Target, a cytochrome c (mono- and diheme variants) from Thalassobaculum: MSIEEADREDGNRPDDTVMRLGSEIYATQCAACHGPEGKGVPGMFATLAGSSLVHARNPTTLIRLVLDGARAVPTDRYPTPVAMPAFDWKLSDAELAATPSYVRNAFGNDAEAVSEEAVADIRGGE

Starting design, a 70-residue minibinder: QHIFVPFELTVDGEVVLEHPFDISIDRDETREDILGLVEFLFGPNEEIYTEEFERTVRRQVERFLRRNRQ

In silico complex, binder last:
């Protein structure tokens, strides 16, 4: 019997089931922009490795970004808007929790897992 | 529990981003949340994400935090 999950002392990390689900969602929904290795696209899309948004101790803003998306409004000076699509309509609380949990523990990142409860609280707080 | 308030980033008199941030948490955390999202969205484009842009963002973030002091 493995007890590796029980040996972690610095906070909750995603288990293999969560990491597999998150990786599948990342591959289908996120990798087109952020790349299969999370490197983004220079000039266009952020790298996920070492991102302060991704590593934030409190993942609320990351959860909200994935739920609601974000759009920069085009202006004369910035005519090409940056957009992150919303995923609240297509991902369940479990899928939404698994995706940022994966990203926070992939690409060399190491951060606390995101729970379904945290996602549900943020959806309900709107 | 959460108190989300829209932050509007304005450059040259035009709003370039509007996004809600949680102000019920520590002010330093809210600051880092806003700066982190702005860097995430704009940082890849070095023609936009200049030192002047960063100074403008930080100034507006501090104004936002002052207006939403609890």
């Amino acid at each position: 019997m493995s007890i590796e999950e029980a040996d972690r002392e610095d906070g909750n990390r995603p288990d293999d089931t969560v990491m597999r689900l998150g990786s599948e969602i990342y591959a289908t929904q996120c990798a087109a922009c952020h790349g299969p290795e999370g490197k983004g696209v220079p000039g266009m899309f952020a790298t996920l490795a070492g991102s302060s948004l991704v590593h934030a101790r409190n993942p609320t803003t990351l959860i909200r970004l994935v739920l609601d998306g974000a759009r920069a409004v085009p202006t004369d000076r910035y005519p090409t808007p940056v957009a992150m699509p919303a995923f609240d309509w297509k991902l369940s609380d479990a899928e939404l929790a698994a995706t940022p949990s994966y990203v926070r523990n992939a690409f060399g990142n190491d951060a606390e897992a995101v729970s379904e409860e945290a996602v549900a609280d943020i959806r309900g707080g709107e | 529990q959460h108190i989300f308030v829209p932050f509007e980033l304005t450059v040259d008199g035009e709003v370039v981003l509007e996004h809600p941030f949680d102000i019920s948490i520590d002010r330093d955390e809210t600051r880092e949340d806003i700066l982190g999202l702005v860097e995430f969205l704009f940082g890849p484009n070095e023609e936009i994400y200049t030192e002047e842009f960063e100074r403008t963002v930080r100034r507006q973030v501090e104004r936002f935090l002052r207006r939403n002091r609890q």

The site spans helices and loops of the target. The binder's first helix sets Leu37, Phe40, Leu41 and Phe42 against a largely nonpolar patch that includes target Ala46, Leu48, Leu53, Leu65, Ala70, Ala72 and Val82. The binder's two strands reach target Thr60, Thr61, Arg64 and Ile122 on one side and the target loop from Val73 to Tyr78 on the other. Binder Val16 and Pro44 form backbone hydrogen bonds with target Val73 and Gly43, respectively.

All structures here, and all verdicts on whether a substitution strengthens, weakens or preserves binding, are computed rather than measured.

## Round 1: Pro20→Ile

The substitution modeled here is Pro20→Ile, and it appears to leave binding about the same. On the binder's second strand, proline rests against target Arg64, whereas isoleucine only grazes it, suggesting that this particular contact contributes little. The starting sequence remains the working design.

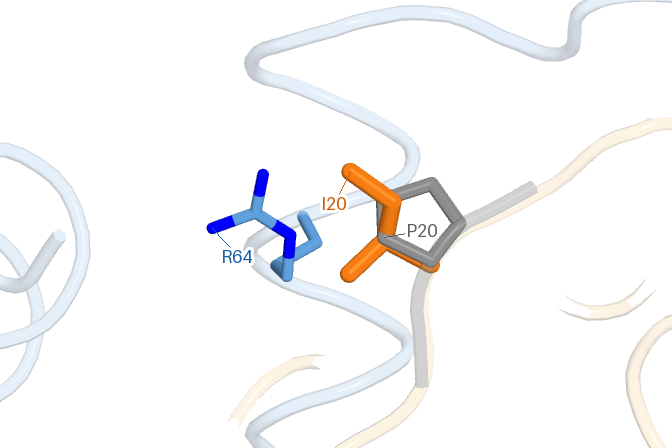
Pro20→Ile beside target Arg64, with the old side chain in gray, the new one in orange and the target in blue. These views use one predicted model apiece and draw its polar contacts as dashes; the text follows the consensus of the predictions, so the two can differ.

## Round 2: Glu14→His and Asn45→Asp

For the binder carrying Glu14→His and Asn45→Asp, predicted association is strongly disfavored relative to the working design. Glu14, on the second strand, lies against target Thr75, but histidine finds no stable partner. Loop residue 45 skims target Gly43 in either form. The salt bridge from binder Asp12 to target Arg77 also disappears, as does the contact of binder His2 with target Ile122. Neither substitution can be blamed alone.

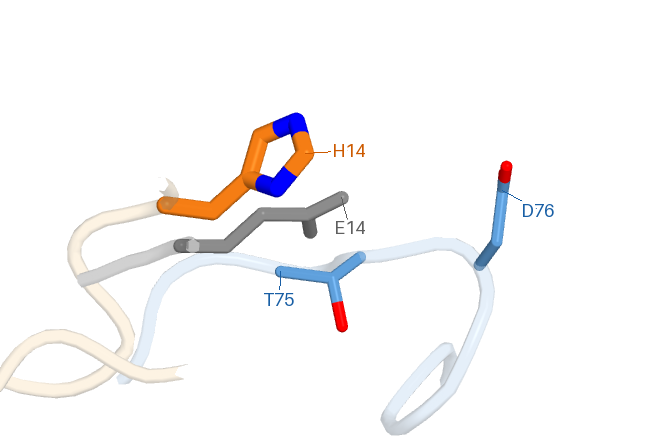
Glu14→His with target Thr75 and Asp76.

## Round 3: Glu14→Gln and Gly36→Ala

Following Glu14→Gln and Gly36→Ala, the binder is expected to hold the target more tightly. Glutamine drops the negative charge but keeps glutamate's length and its contact with target Thr75. In the first helix, Gly36 hardly reaches target Ser52 and Leu53, while alanine's methyl group settles against both. Alanine also favors a helix more than glycine does. Either substitution could account for the gain, and both enter the working design.

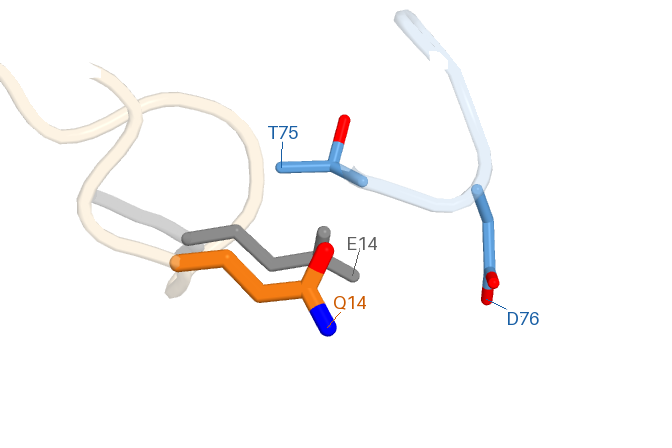
Glu14→Gln with target Thr75 and Asp76.

## Round 4: His19→Arg and Pro20→Arg

The variant with His19→Arg and Pro20→Arg is predicted to show weaker binding than the working design. His19, on the second strand, brushes target Arg64, Leu65, Gly69 and Ala70; Arg19 hydrogen bonds to the backbone of Arg64 and Gly69. Arg20 trades proline's contact with target Arg64 for a salt bridge to target Glu126.

Meanwhile, target Thr61 loses its packing with binder Phe21 and its hydrogen bond with binder Asp33, and binder His2 leaves target Ile122. The new polar bonds apparently do not repay these losses.

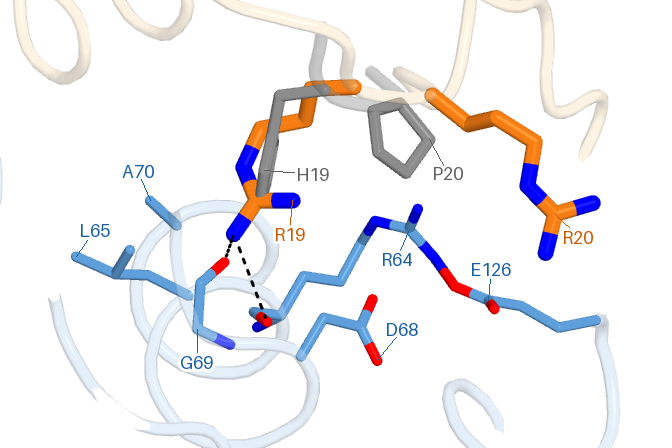
His19→Arg and Pro20→Arg among target Arg64, Leu65, Gly69, Ala70 and Glu126.

## Round 5: Pro44→Val and Phe53→Val

In this binder, Pro44→Val with Phe53→Val reduces predicted binding. Pro44, in a loop, fits against target Gly43, Met44, Phe45 and Ala46. Valine keeps the backbone hydrogen bond but gives up target Met44 and Phe45. In the second helix, Phe53 has no lasting target contact, and valine only grazes target Arg77 and Tyr78. The poorer loop fit may outweigh packing gained elsewhere, on target Leu65 and Tyr78, though shrinking residue 53 could also disturb the binder's fold.

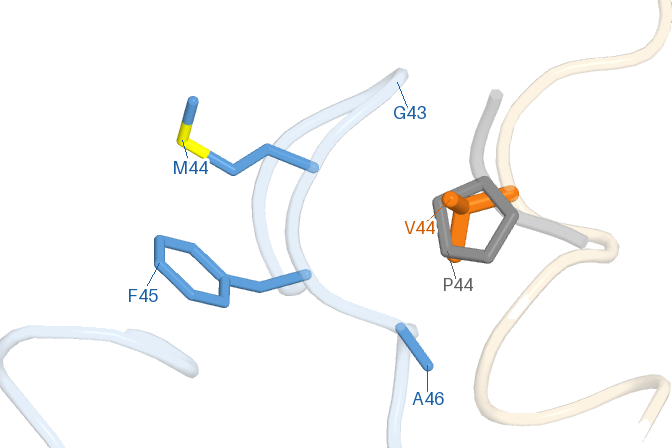
Pro44→Val beside target Gly43, Met44, Phe45 and Ala46.

## Round 6: Phe40→Met and Phe53→Met

With Phe40→Met and Phe53→Met in place, modeled engagement of the target is far worse than with the working design. The Phe40 ring sits among target His34, Ala46, Leu48, Leu53 and Leu65. The slimmer, more flexible methionine retains only Ala46 and Leu53. Binder residue 53 makes no stable target contact in either form, so an underfilled pocket is the likelier cause, although the two are not tested separately.

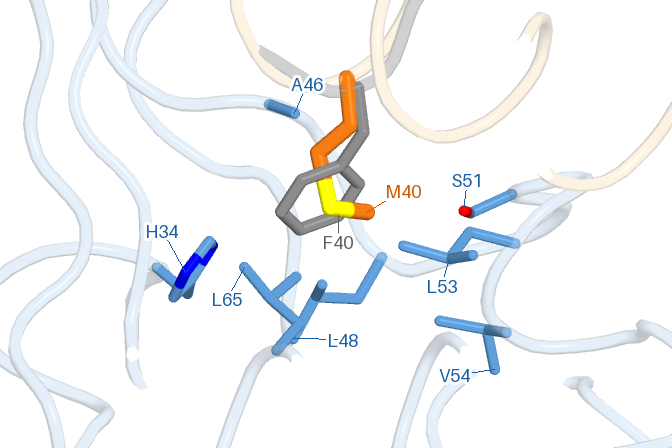
Phe40→Met among target His34, Ala46, Leu48, Leu53 and Leu65.

## Round 7: Leu37→Asn

Leu37→Asn is modeled on its own, and it appears to impair binding severely. Leu37, in the first helix, makes a hydrophobic contact with target Leu65. The variant cannot be placed reliably on the target, so its contacts are unknown. A polar amide is plausibly a poor match for this nonpolar surface, and asparagine is also less suited to a helix.

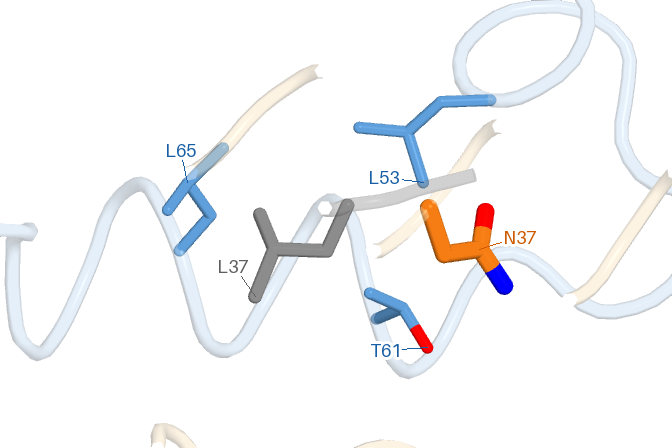
Leu37→Asn with target Leu53, Thr61 and Leu65.

## Round 8: Ile48→Val

For the binder carrying Ile48→Val, computed association is on par with the working design. Both side chains lean on target Tyr78 from a binder loop, and in the variant binder Phe53 meets that ring too. Isoleucine's extra carbon seems dispensable, but removing it brings no clear gain, and Ile48 stays.

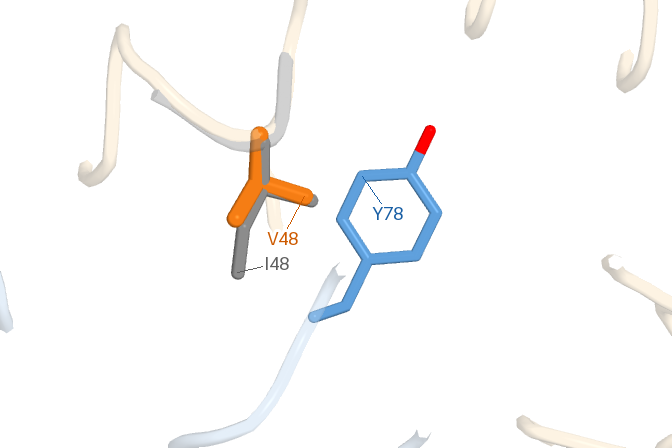
Ile48→Val beside target Tyr78.

## Round 9: His19→Glu and Pro44→Thr

Following His19→Glu and Pro44→Thr, the binder is expected to hold the target less tightly. Like histidine, Glu19 makes only glancing contacts, now with target Gly69, Ala70 and Arg71. Thr44 preserves the backbone hydrogen bond but packs against target Pro42 in place of the stretch from Gly43 to Ala46.

Binder His2, Phe21 and Asp33 lose the same interactions as in round 4. A new hydrogen bond from binder Glu29 to target Asn58, and packing of binder Leu37 against target Thr61, seem insufficient to compensate.

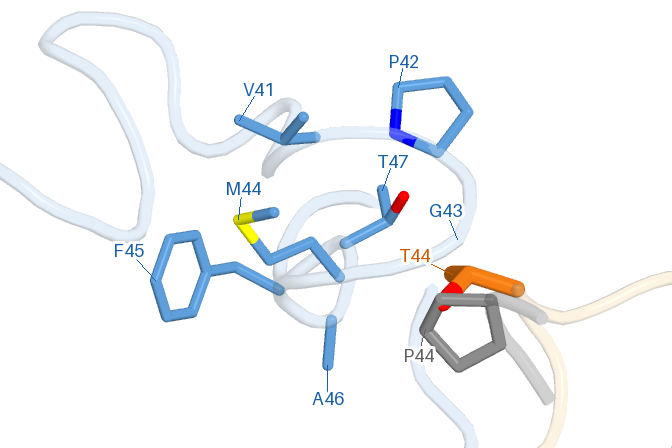
Pro44→Thr along target residues Val41 to Thr47.

## Round 10: Leu17→Glu

The Leu17→Glu variant is predicted to bind much more weakly than the working design. Leu17, on the second strand, has only a light contact with target Arg71. Glutamate lies against target Arg77 and hydrogen bonds to its backbone and to target Thr75, and the whole binder shifts. Binder Asp26 gains a salt bridge to target Arg64 and binder Glu29 a hydrogen bond to target Thr61, but binder Phe4 leaves target Thr60 and Arg64, and binder His2 leaves target Ile122. The added polar bonds seem to come at the cost of more valuable packing.

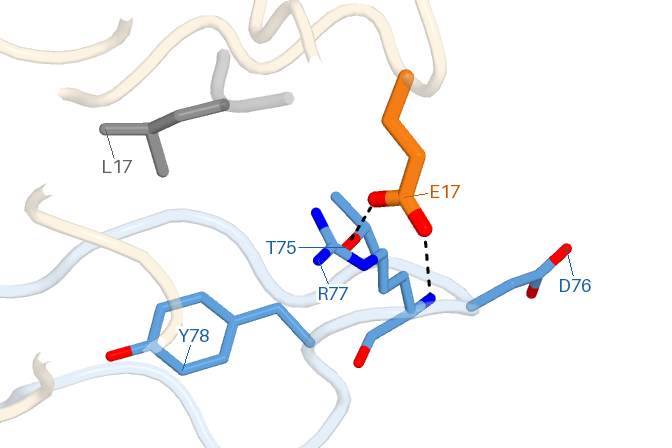
Leu17→Glu with target Thr75 to Tyr78, the old binder laid onto the new pose.

## Round 11: Ala36→Ile

In this binder, Ala36→Ile does not appreciably alter predicted binding. Isoleucine meets target Ser52 and Leu53 just as alanine does, while target Thr61 exchanges binder Phe21 for binder Leu37. There appears to be room for a larger side chain but no reward for it, and Ala36 stays.

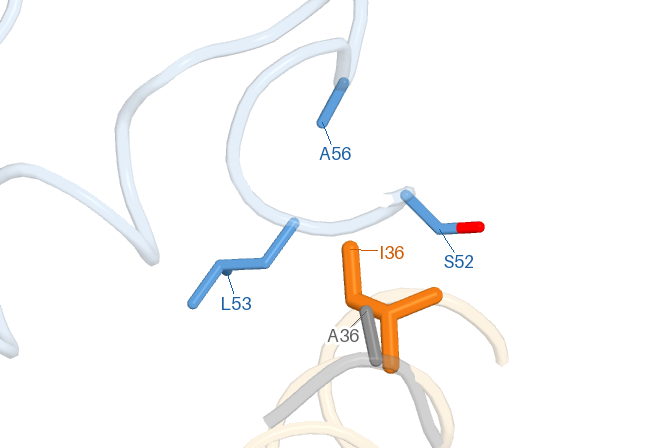
Ala36→Ile beside target Ser52, Leu53 and Ala56.

## Round 12: Ile25→Met

With Ile25→Met in place, the target is predicted to be engaged better than by the working design. Ile25, in the loop before the first helix, scarcely reaches target Asn58. Methionine packs against it, probably because its unbranched chain extends farther and adapts more easily. Binder His19 also closes onto target Leu65. Met25 joins the working design.

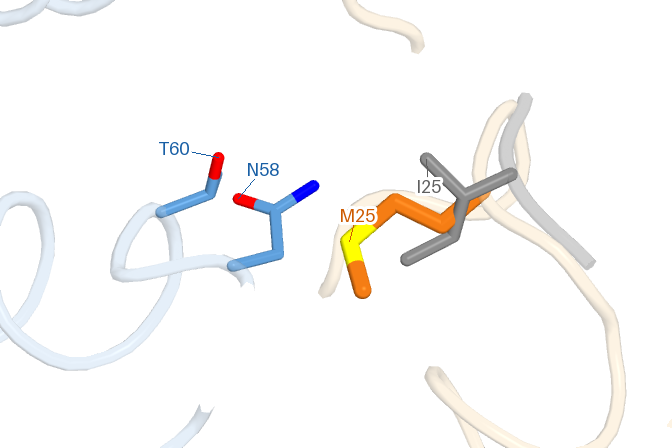
Ile25→Met with target Asn58 and Thr60.

## Round 13: Gln14→Asn and Ala36→Val

The pair modeled here is Gln14→Asn and Ala36→Val, and it appears to impair binding greatly. Asparagine, one carbon shorter than glutamine, loses target Thr75, while Val36 still meets target Ser52 and Leu53. Binder Met25 comes away from target Asn58, and target Thr61 swaps partners as in round 11. Since position 36 tolerated isoleucine, the shortened residue 14 is the stronger suspect, though valine may contribute.

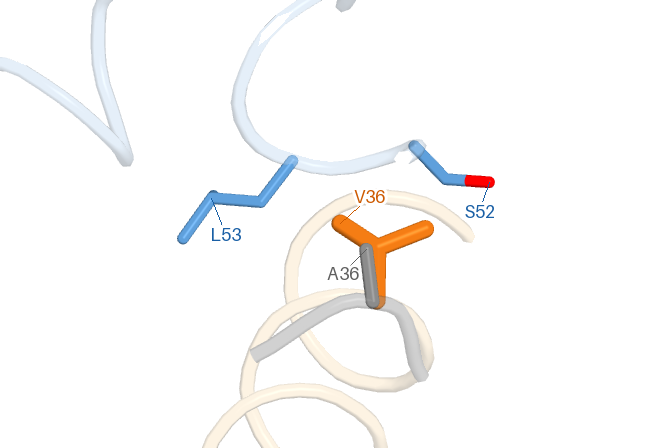
Ala36→Val beside target Ser52 and Leu53.

## Round 14: Phe4→Leu and Val11→Glu

For the binder carrying Phe4→Leu and Val11→Glu, computed association is heavily disfavored relative to the working design. On the first strand, Phe4 spans target Thr60, Arg64 and Ile122, and Val11 rests on target Tyr78. Neither replacement holds a target contact: leucine may lack the ring's reach, and glutamate probably suits an aromatic face poorly. Binder His2 also loses its packing and binder Asp12 its salt bridge, although binder Val16 gains packing against target Val73.

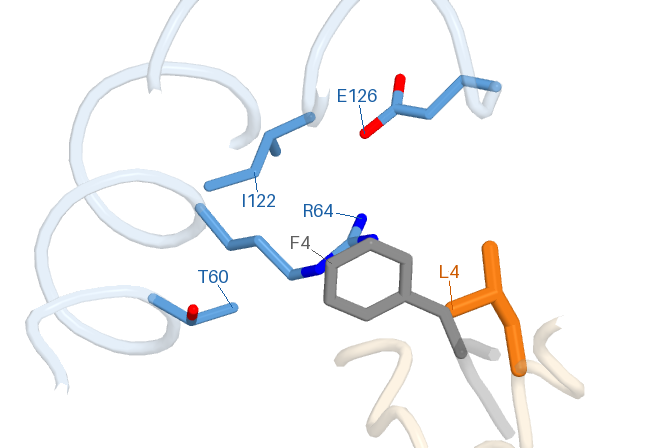
Phe4→Leu among target Thr60, Arg64, Ile122 and Glu126.

## Round 15: Phe4→Ile and Phe40→Tyr

Following Phe4→Ile and Phe40→Tyr, the binder is expected to hold the target far less tightly. Ile4 merely brushes target Arg64. Tyr40 hydrogen bonds to target His34 and keeps most of the pocket contacts, but loses target Leu48. Binder His2 and His19 lose their packing as well. The missing ring at position 4 could explain much of the drop, though a hydroxyl in the largely nonpolar pocket may carry its own cost.

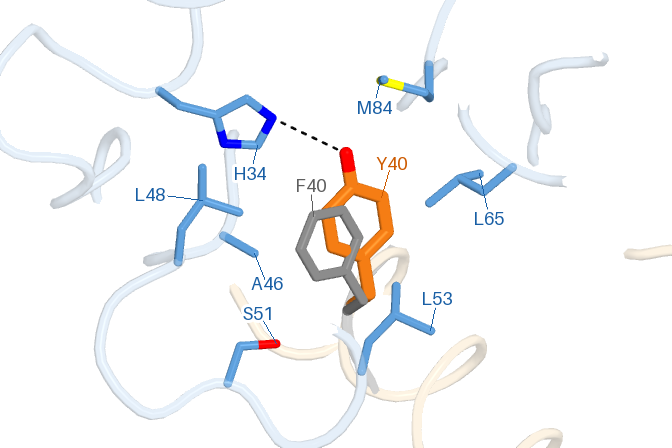
Phe40→Tyr among target His34, Ala46, Leu48, Leu53 and Leu65.

## Round 16: Leu41→Ser

The Leu41→Ser variant is predicted to show much weaker binding than the working design. From the first helix, Leu41 covers target Ala70 and Val82. Small, polar serine holds neither, and binder Ala36 slips off target Ser52. So large an effect from one substitution suggests that burying this nonpolar surface is central to the interface.

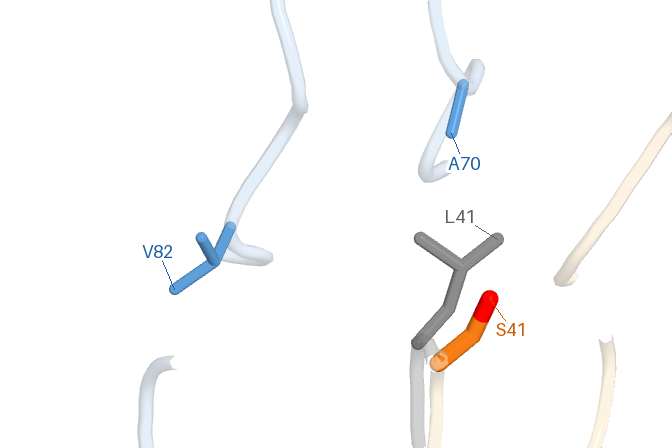
Leu41→Ser with target Ala70 and Val82.

## Round 17: Asp12→Trp and Leu37→Tyr

In this binder, Asp12→Trp with Leu37→Tyr sharply reduces predicted binding. In the loop between the strands, tryptophan lies against target Arg77 but cannot form aspartate's salt bridge. Tyr37 meets target Thr61 and Ala70 instead of Leu65. Elsewhere, contacts form with target Ala72, Asp76 and Met84, while binder His2, Phe4 and Val11 lose target Asp121, Ile122 and Tyr78, respectively. The lost charge pair, the extra bulk at position 37, or both may be responsible.

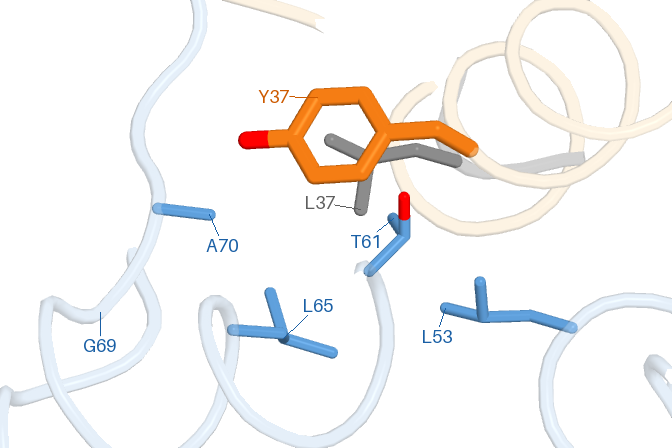
Leu37→Tyr among target Leu53, Thr61, Leu65, Gly69 and Ala70.

## The final design

The best design is the working design from round 12: QHIFVPFELTVDGQVVLEHPFDISMDRDETREDILALVEFLFGPNEEIYTEEFERTVRRQVERFLRRNRQ

It carries Glu14→Gln, Ile25→Met and Gly36→Ala. It is predicted to bind far better than the starting design, and its interface is modeled with confidence.

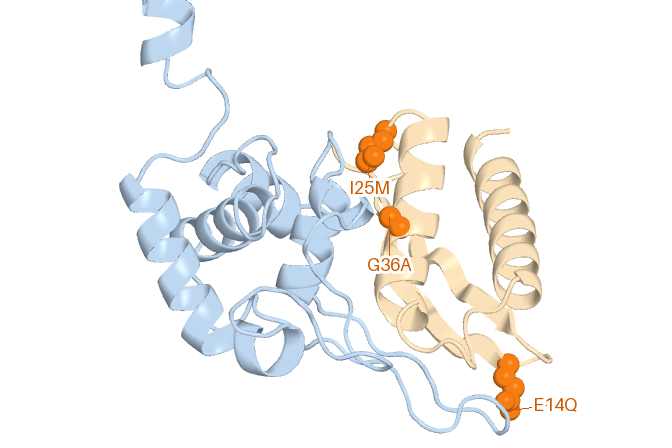
The final complex, with the target in pale blue, the binder in pale orange and the substituted side chains Gln14, Met25 and Ala36 as orange spheres.

## What this target wants from a binder

The predictions favor a hydrophobic face on the binder's first helix: leucine at 37 against target Leu65, leucine at 41 against target Ala70 and Val82, and phenylalanine at 40 in the pocket beside target His34. The evidence is clearest for the leucines, where a single polar substitution is very costly. At the edge, methionine at 25 is favored and reaches target Asn58. Alanine and isoleucine serve equally at 36, as do proline and isoleucine at 20, and isoleucine and valine at 48.

Other preferences, like that for Phe40, rest on paired substitutions and are less certain. They point to an aromatic ring at binder position 4, a nonpolar residue at 11 for target Tyr78, an acid at 12 for target Arg77, a side chain of glutamine's length at 14 for target Thr75, and proline at 44.

The predictions argue against putting polar residues at 37 or 41, shrinking the rings at 4 and 40, shortening residue 14, and adding charges at 17, 19 or 20, where new hydrogen bonds and salt bridges come with the loss of existing packing.